The starting design is an antibody Fv with no reliably modelled way of sitting on its target, a sodium channel toxin from Tityus metuendus. All structures and binding outcomes here are computed, not measured.

Target: KKNDYPVDTAKRNCMLDCNVWDDEGYCDNFCKGRKAESGYCYKLKAACYCYGLPDDSPTKTSGRCNPNV

Starting design: VH: QVQLVESGGGVVRPGRSLRLSCAASGFNISDYAMNWVRQAPGKGLEWVAYIIPYDNRRYYRDSVKGRFTISRDDSKNTLYLQMNSLRTEDTAVYYCARGLEVISESGLPVAIMDVWGLGTTVTVSS VL: DIVMTQSPLSLSVTPGEPASISCRSSQSLLDPAGLIFLDWYLQKPGHSPQLLIYLASNRFSGVPDRFSGSGSGTEYTLKISRVEAEDVGVYYCMQDFGMPLTFGQGTKLEIK

The predicted pose of the binder on its target:
Amino acid sequence: KKNDYPVDTAKRNCMLDCNVWDDEGYCDNFCKGRKAESGYCYKLKAACYCYGLPDDSPTKTSGRCNPNV
Amino acid sequence: QVQLVESGGGVVRPGRSLRLSCAASGFNISDYAMNWVRQAPGKGLEWVAYIIPYDNRRYYRDSVKGRFTISRDDSKNTLYLQMNSLRTEDTAVYYCARGLEVISESGLPVAIMDVWGLGTTVTVSS
Amino acid sequence: DIVMTQSPLSLSVTPGEPASISCRSSQSLLDPAGLIFLDWYLQKPGHSPQLLIYLASNRFSGVPDRFSGSGSGTEYTLKISRVEAEDVGVYYCMQDFGMPLTFGQGTKLEIK
Repeated sequence: KKNDYPVDTAKRNCMLDCNVWDDEGYCDNFCKGRKAESGYCYKLKAACYCYGLPDDSPTKTSGRCNPNV
Repeated sequence: QVQLVESGGGVVRPGRSLRLSCAASGFNISDYAMNWVRQAPGKGLEWVAYIIPYDNRRYYRDSVKGRFTISRDDSKNTLYLQMNSLRTEDTAVYYCARGLEVISESGLPVAIMDVWGLGTTVTVSS
Repeated sequence: DIVMTQSPLSLSVTPGEPASISCRSSQSLLDPAGLIFLDWYLQKPGHSPQLLIYLASNRFSGVPDRFSGSGSGTEYTLKISRVEAEDVGVYYCMQDFGMPLTFGQGTKLEIK
């Protein structure tokens, strides 16, 4: 298991944006859908962070998007 | 050593503009969320805005939205607050603060404001 | 907005004695991952704020161990086991659970 920022593989592997004003469990639900234990909206990156993801989950540790990899 | 130094404060009349600067040293401003927090005379702290790292996205308290713009110039390692249409209630000492990511004991990232500048005073009066 | 309410607003303490400051939030600051989004800051006279405690109970680097934080849900406490002269100033709790970020109104600590 790993903790990290999940990426949207359909959109240049960008971190998953969240609404810092009103997350309403969005990130937690997304993370659980990716088989994580939980998640939340990390306000300093405005990105979802997941706890307990499968080791092979597509994630990024730094940067917002990977435009060409 | 890590340091933040604000400048650009002054005395202006309502409706005018000021631009505050926050020069950073000892770290690259582009790697951190950066905040502006203000303190009116004799009052408590009030968060104003922040800008996230690696990105141009910006977030503001409602009372300044549309009037204030937070920005950064990575080549000068400097954070800015452009304050337009100033009102008397904007009178305050303005602090910039670095948003540091720490990893909690549970392994989750959390944000703290670990380094603050000395502040710059803005007075808006007729 | 999440309202943060501190009590007392002013506290006068004899050096060497304990002090306790309370902070109440208008809603829970506990998220589903078990994080408690409550920080404590000290603003010494004539200085900018400095971080003391984050996530309700974690001391920031360099903060003496006489400072401790506790609480969950909507009730939080900062304790100073033995107040020293350098502890004077205004203490603020702050939440970053919801936007906008909000501070309590402050608790001024003075030496008797």

Residues are numbered sequentially along each chain, not by an antibody scheme. Each step alters the incumbent, the best design so far, and its substitutions carry forward only if the variant takes that place.

Once the light-chain Gly98→Arg variant is considered, binding is expected to stay level with the starting design. A long, positive side chain now projects from CDR-L3, but neither version docks convincingly, so there are no contacts to interpret.

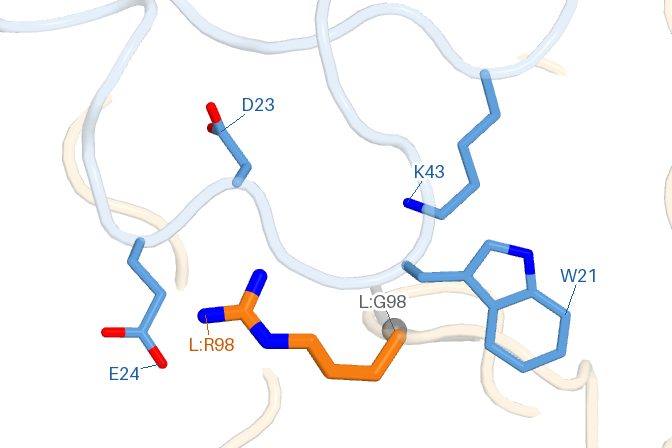
Light-chain Gly98→Arg with target Trp21, Asp23, Glu24 and Lys43, showing the old residue in gray, the new in orange and the target's in blue. Dashes in these pictures mark polar contacts in a single prediction; the text goes by what most predictions agree on, which may be fewer bonds.

When heavy-chain Tyr50→Asp + light-chain Leu35→Tyr is introduced, predicted binding declines. CDR-H2 trades a ring for an acid, while CDR-L1 gains a ring. The placement remains uncertain, and neither substitution can be blamed alone.

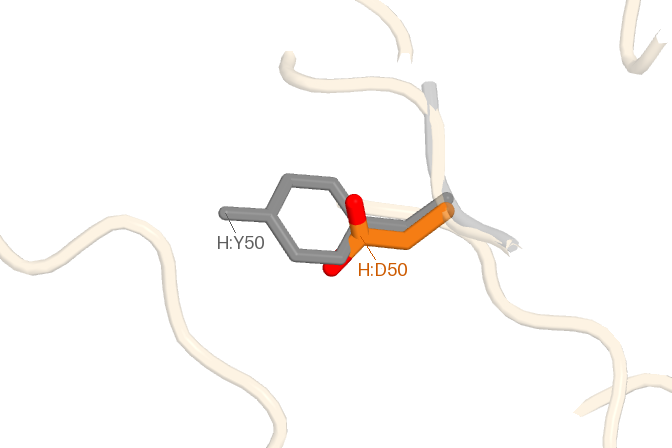
Heavy-chain Tyr50→Asp in an overlay of both binders, with no target residue near enough to draw.

Light-chain Gly98→Ile leaves the modelled hold on the toxin tighter, and this variant becomes the incumbent. The antibody now has a definite placement, with the isoleucine grazing target Val20, Trp21 and Lys43. Since arginine did not help, a branched, nonpolar side chain may better suit this partly hydrophobic patch, or may steady CDR-L3.

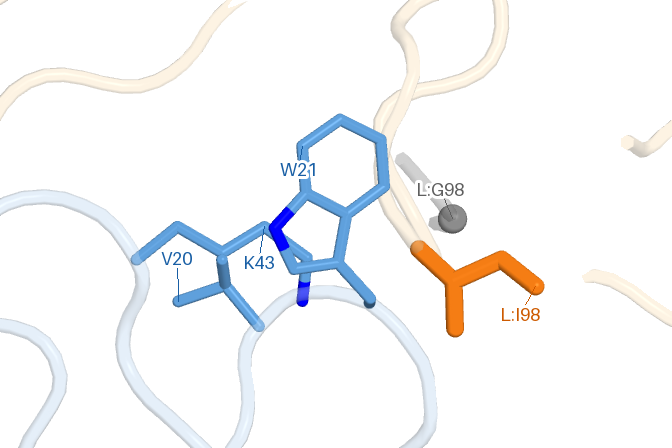
Light-chain Gly98→Ile with target Val20, Trp21 and Lys43.

With light-chain Pro32→Lys, binding is expected to decrease relative to the incumbent. The CDR-L1 proline rests against target Asp28. A lysine might seem a natural partner for that acid, but the variant has no dependable placement from which to read a cause.

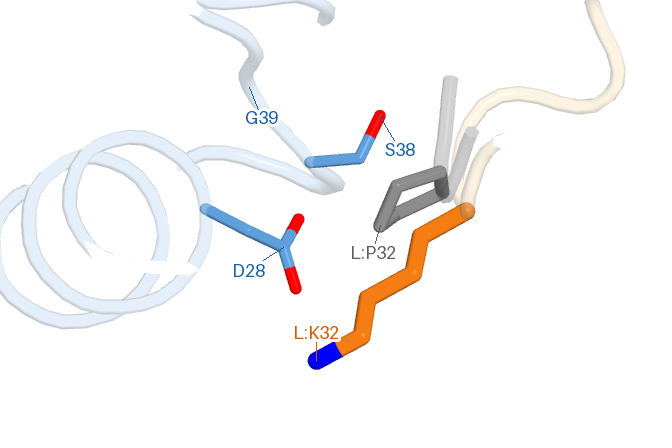
Light-chain Pro32→Lys with target Asp28, Ser38 and Gly39.

When heavy-chain Tyr54→Asp is introduced, predicted binding holds steady. The CDR-H2 tyrosine has no consistent partner, and the aspartate only brushes target Lys45 and Arg64, despite their complementary charge. Elsewhere, target Tyr40 gains packing from heavy-chain Pro109 but loses it from light-chain Ala33 and Phe37, so gains and losses may cancel.

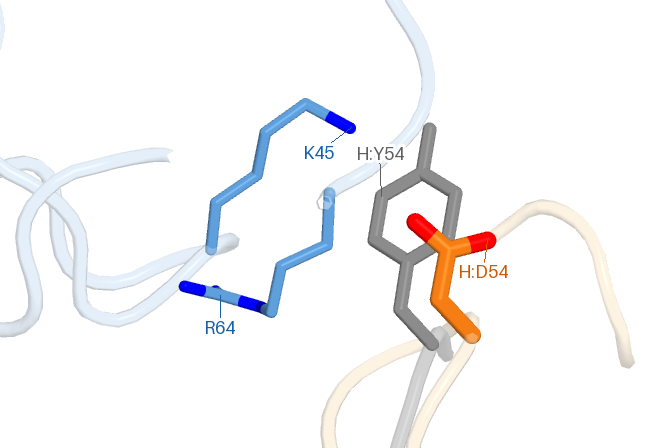
Heavy-chain Tyr54→Asp with target Lys45 and Arg64.

Heavy-chain Ser106→Arg + light-chain Phe97→Leu leaves the computed hold looser. In CDR-H3, the serine skims target Asn3 and Tyr51, whereas the arginine makes a backbone hydrogen bond with Asn3. In CDR-L3, the leucine keeps phenylalanine's backbone hydrogen bond to target Lys43. Heavy-chain Trp47 and Tyr59 both come off target Trp21, a plausible cost that cannot be assigned to either substitution.

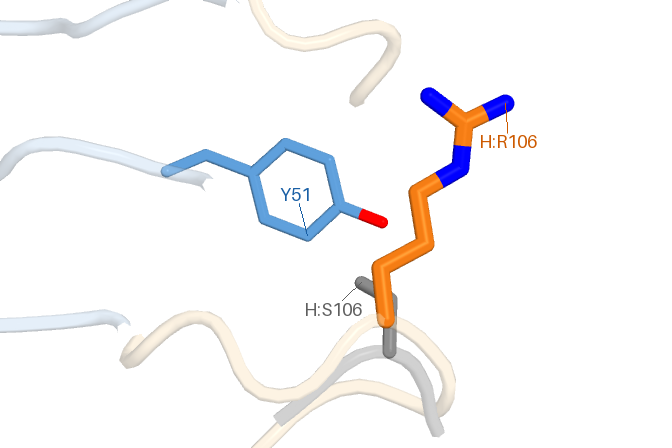
Heavy-chain Ser106→Arg with target Tyr51.

For the light-chain Met99→Leu variant, binding is expected to stay level with the incumbent. Both residues lie against target Val20 and Trp21, and both form a backbone-to-backbone hydrogen bond with Val20. This CDR-L3 position appears content with either of these similarly sized, nonpolar side chains.

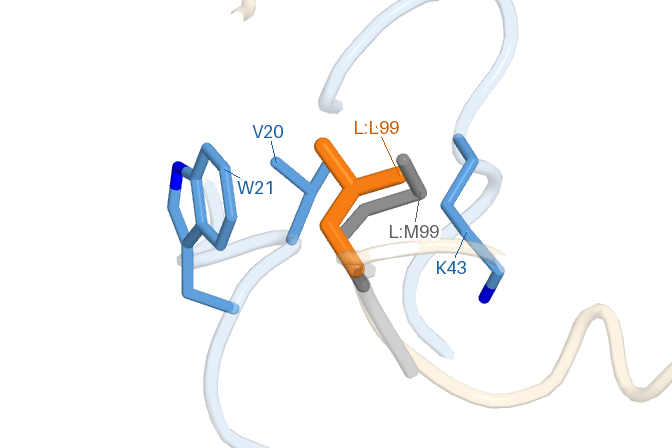
Light-chain Met99→Leu with target Val20, Trp21 and Lys43.

When heavy-chain Asp55→Glu is introduced, modelled binding holds steady. The longer CDR-H2 acid loses aspartate's salt bridge to target Arg64 and finds no lasting partner. Among other shifts, heavy-chain Tyr54 settles against that arginine and heavy-chain Glu101 pairs with target Lys45, which may compensate.

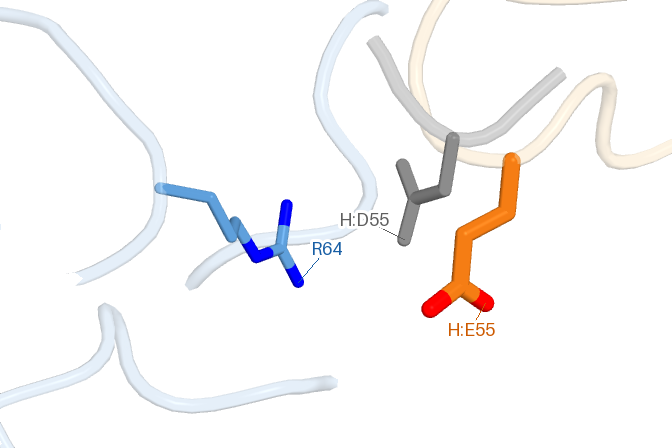
Heavy-chain Asp55→Glu with target Arg64.

Heavy-chain Tyr50→Trp + light-chain Met99→Lys leaves the predicted hold far looser, with no reliable docking. Tryptophan lacks the hydroxyl with which tyrosine can bond to the backbone of target Lys43. Lysine brings a charge to where methionine meets the nonpolar target Val20 and Trp21. Either change could be responsible, or both.

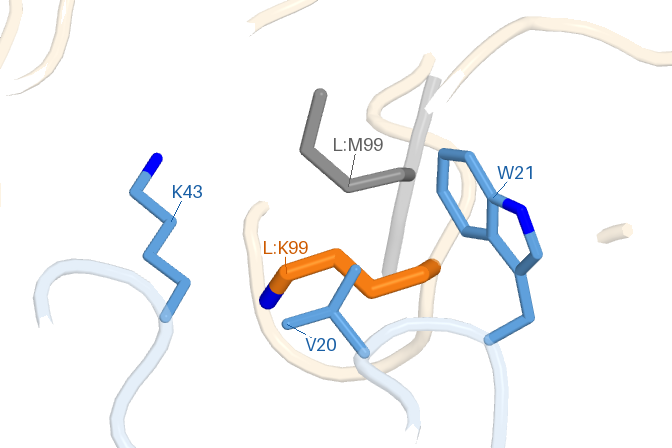
Light-chain Met99→Lys with target Val20, Trp21 and Lys43.

Once heavy-chain Tyr54→Asp + light-chain Pro32→Lys is considered, binding is expected to increase slightly, and both substitutions carry forward. The aspartate lightly reaches target Lys45, Gly63 and Arg64, where tyrosine had no steady contact, and the lysine takes over proline's packing on target Asp28. Both charges complement their surroundings. Yet on the same incumbent, the aspartate alone was neutral and the lysine alone unfavorable, and the contacts do not explain why the pair differs.

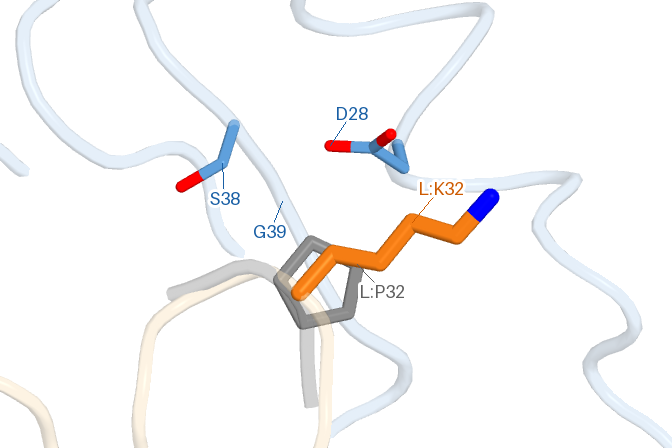
Light-chain Pro32→Lys with target Asp28, Ser38 and Gly39.

When heavy-chain Ala111→Gly is introduced, predicted binding improves, giving a new incumbent. The CDR-H3 alanine presses on target Leu44, while glycine only skirts Leu44 and nearby Tyr42. Heavy-chain Tyr59 gains contact with target Ala46, although heavy-chain Arg57 loses its hydrogen bond to the backbone of target Lys45. Removing a methyl group may let this stretch of the toxin seat more comfortably.

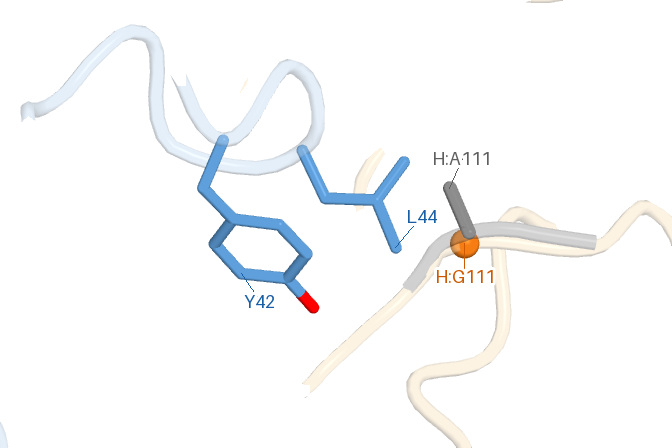
Heavy-chain Ala111→Gly with target Tyr42 and Leu44.

Heavy-chain Tyr59→Met leaves the modelled hold much looser. The CDR-H2 tyrosine covers target Val20, Trp21 and Ala46. Methionine makes no stable contact, and the antibody sits differently on the toxin. A broad, rigid ring seems to supply something that a flexible hydrophobic chain cannot.

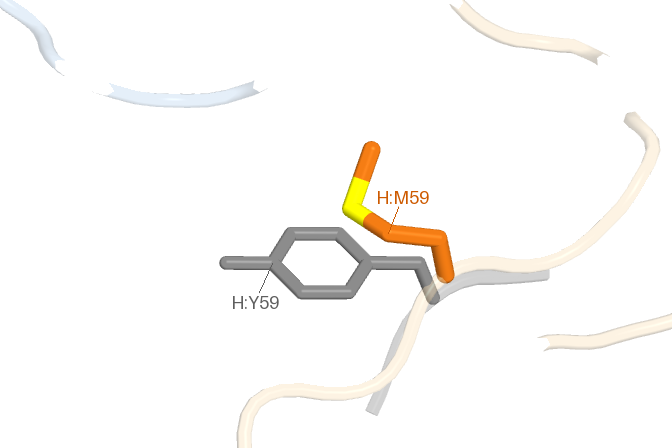
Heavy-chain Tyr59→Met in an overlay of both binders, with no target residue near enough to draw.

With heavy-chain Val110→Ile + light-chain Ala33→Pro, binding is expected to decrease sharply. The CDR-H3 valine only grazes target Tyr42, as the CDR-L1 alanine does target Ser38 and Tyr40, yet the variant has no trustworthy placement. Added bulk or proline's constrained backbone might distort a loop, but their effects cannot be separated.

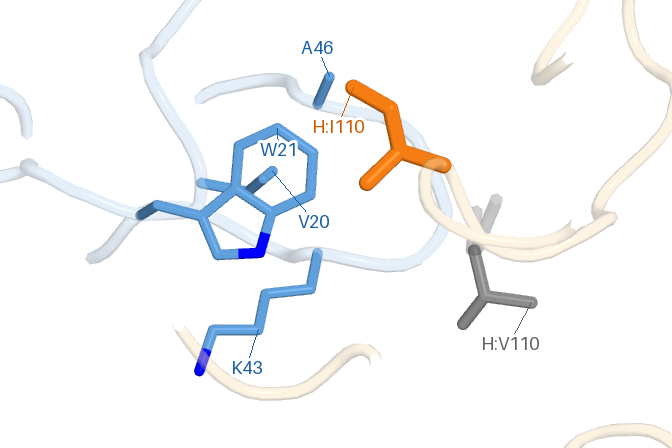
Heavy-chain Val110→Ile in an overlay of both binders, with target Val20, Trp21, Lys43 and Ala46.

When heavy-chain Asp55→Glu is introduced into the present incumbent, predicted binding declines steeply. Aspartate both rests on target Arg64 and forms a salt bridge with it, while the glutamate variant finds no clear docking. The same substitution was neutral earlier, when heavy-chain Tyr54 could lean on that arginine. Its replacement may have removed a fallback, though other positions have changed too.

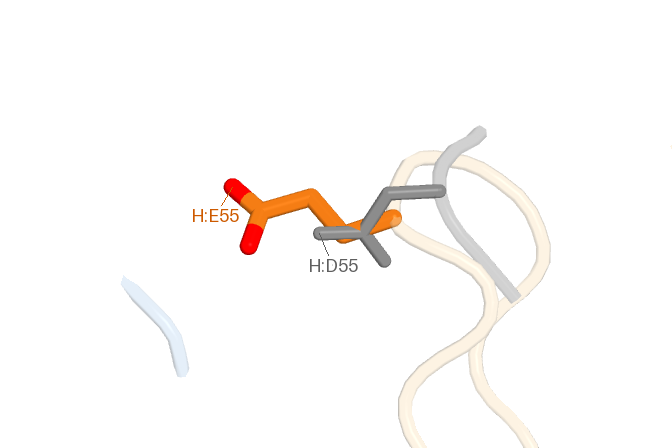
Heavy-chain Asp55→Glu in an overlay of both binders, with no target residue near enough to draw.

Light-chain Asp31→Asn leaves the computed hold tighter, and the substitution is kept. Either residue makes only glancing contact with target Tyr40, so the benefit of removing this CDR-L1 charge is probably indirect. Light-chain Ala33 now packs against that tyrosine, heavy-chain Arg57 regains its bond to the backbone of target Lys45, and light-chain Ile98 shifts from target Trp21 to Asp23.

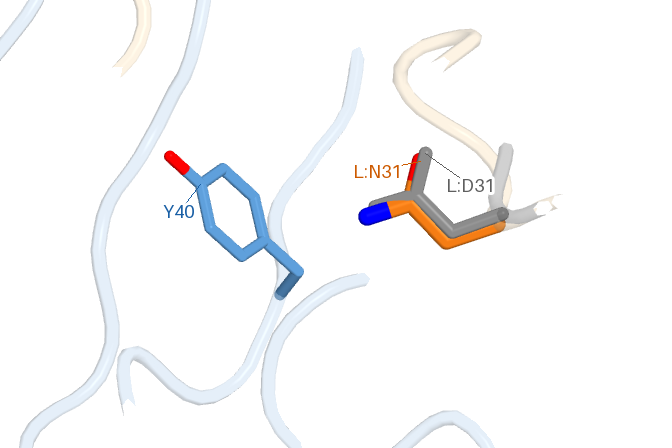
Light-chain Asp31→Asn with target Tyr40.

Once heavy-chain Ser106→Arg is considered alone, binding is expected to stay level, so serine remains. Arginine lies against target Tyr51, which serine hardly reaches, and heavy-chain Gly107 gains a backbone hydrogen bond to target Asn3. Light-chain Ile98 meanwhile leaves target Asp23. New contacts need not add up to a predicted gain.

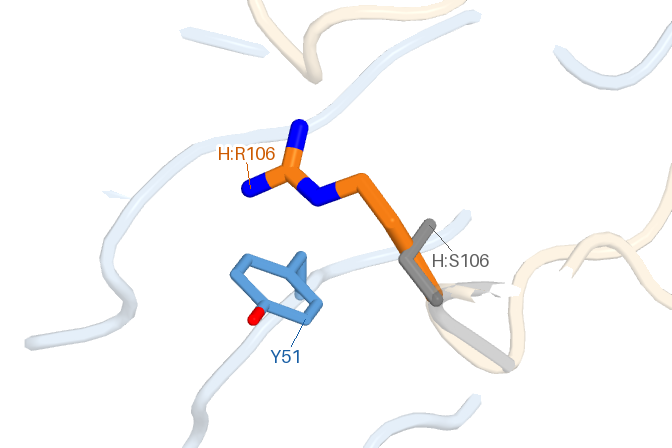
Heavy-chain Ser106→Arg with target Tyr51.

When light-chain Ile98→Arg is introduced, modelled binding declines slightly. Packing on target Asp23 gives way to a salt bridge with it, which looks attractive locally. However, heavy-chain Asp54 loses its salt bridge to target Lys45, heavy-chain Arg57 releases the backbone of target Lys45 and Ala46, and light-chain Lys32 nears the toxin's own, equally positive, Lys32. These costs may outweigh the new pairing.

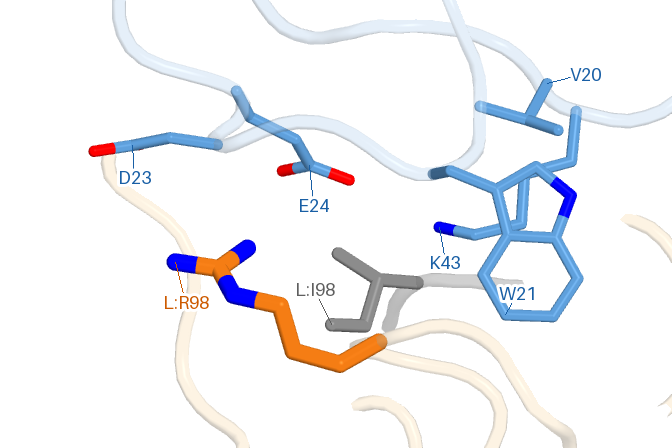
Light-chain Ile98→Arg with target Val20, Trp21, Asp23, Glu24 and Lys43.

Heavy-chain Ile52→Glu leaves the predicted hold far looser. The CDR-H2 isoleucine nestles against target Leu44 and Lys45, and with glutamate the placement becomes uncertain. Despite the nearby lysine, this spot probably calls for nonpolar packing, and another acid beside heavy-chain Asp54 and Asp55 may add repulsion.

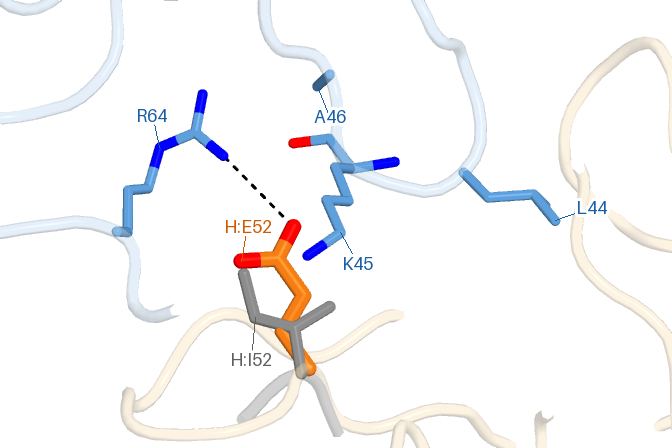
Heavy-chain Ile52→Glu in an overlay of both binders, with target Leu44, Lys45, Ala46 and Arg64.

The best design overall carries heavy-chain Tyr54→Asp + Ala111→Gly and light-chain Asp31→Asn + Pro32→Lys + Gly98→Ile. It is predicted to bind far better than the start, with a confidently modelled interface.

Final design: VH: QVQLVESGGGVVRPGRSLRLSCAASGFNISDYAMNWVRQAPGKGLEWVAYIIPDDNRRYYRDSVKGRFTISRDDSKNTLYLQMNSLRTEDTAVYYCARGLEVISESGLPVGIMDVWGLGTTVTVSS VL: DIVMTQSPLSLSVTPGEPASISCRSSQSLLNKAGLIFLDWYLQKPGHSPQLLIYLASNRFSGVPDRFSGSGSGTEYTLKISRVEAEDVGVYYCMQDFIMPLTFGQGTKLEIK

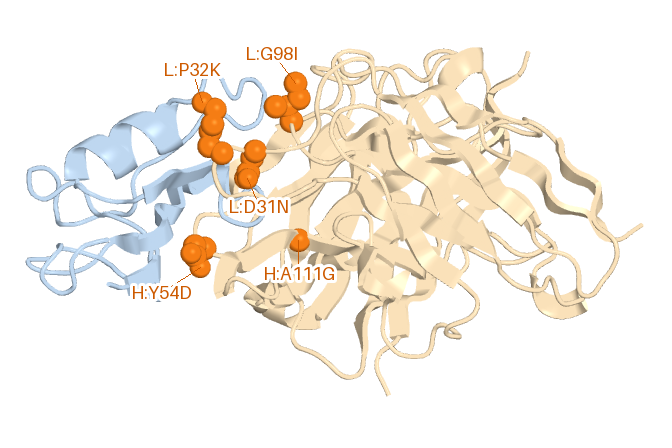
The whole final complex, with the target in pale blue, the binder in pale orange and the side chains that differ from the start as orange spheres.

Against this toxin, the predictions favor nonpolar and aromatic cover for its hydrophobic residues. Target Val20 and Trp21 call for a ring at heavy-chain 59 and methionine or leucine at light-chain 99, with heavy-chain Trp47 and light-chain Pro100 also enclosing the tryptophan. Nearby, light-chain 98 does better with isoleucine than with glycine or arginine. Target Leu44 takes heavy-chain Ala33 and Ile52, with glycine preferred to alanine at heavy-chain 111. The toxin's Tyr40, Tyr42, Tyr49 and Tyr51 form a surface met by heavy-chain Glu101, Leu108 and Pro109 and light-chain Ala33, Leu35 and Phe37.

The favored polar contacts include hydrogen bonds from heavy-chain Tyr50 and Arg57 to the toxin's backbone at Lys43, Lys45 and Ala46, and a backbone hydrogen bond from light-chain Phe97 to target Lys43. Aspartates at heavy-chain 54 and 55 pair with target Lys45 and Arg64, and heavy-chain Arg57 with target Asp17. Heavy-chain Asp54 brings its slight predicted gain only alongside light-chain Lys32, and light-chain 31 prefers neutral asparagine to aspartate.

The predictions argue against an acid at heavy-chain 52, losing the ring at heavy-chain 59, and lengthening heavy-chain Asp55 in the later designs. They also strongly disfavor heavy-chain Trp50 with light-chain Lys99, and heavy-chain Ile110 with light-chain Pro33, each tested only as a pair. A nearby opposite charge is not enough reason to give up nonpolar packing.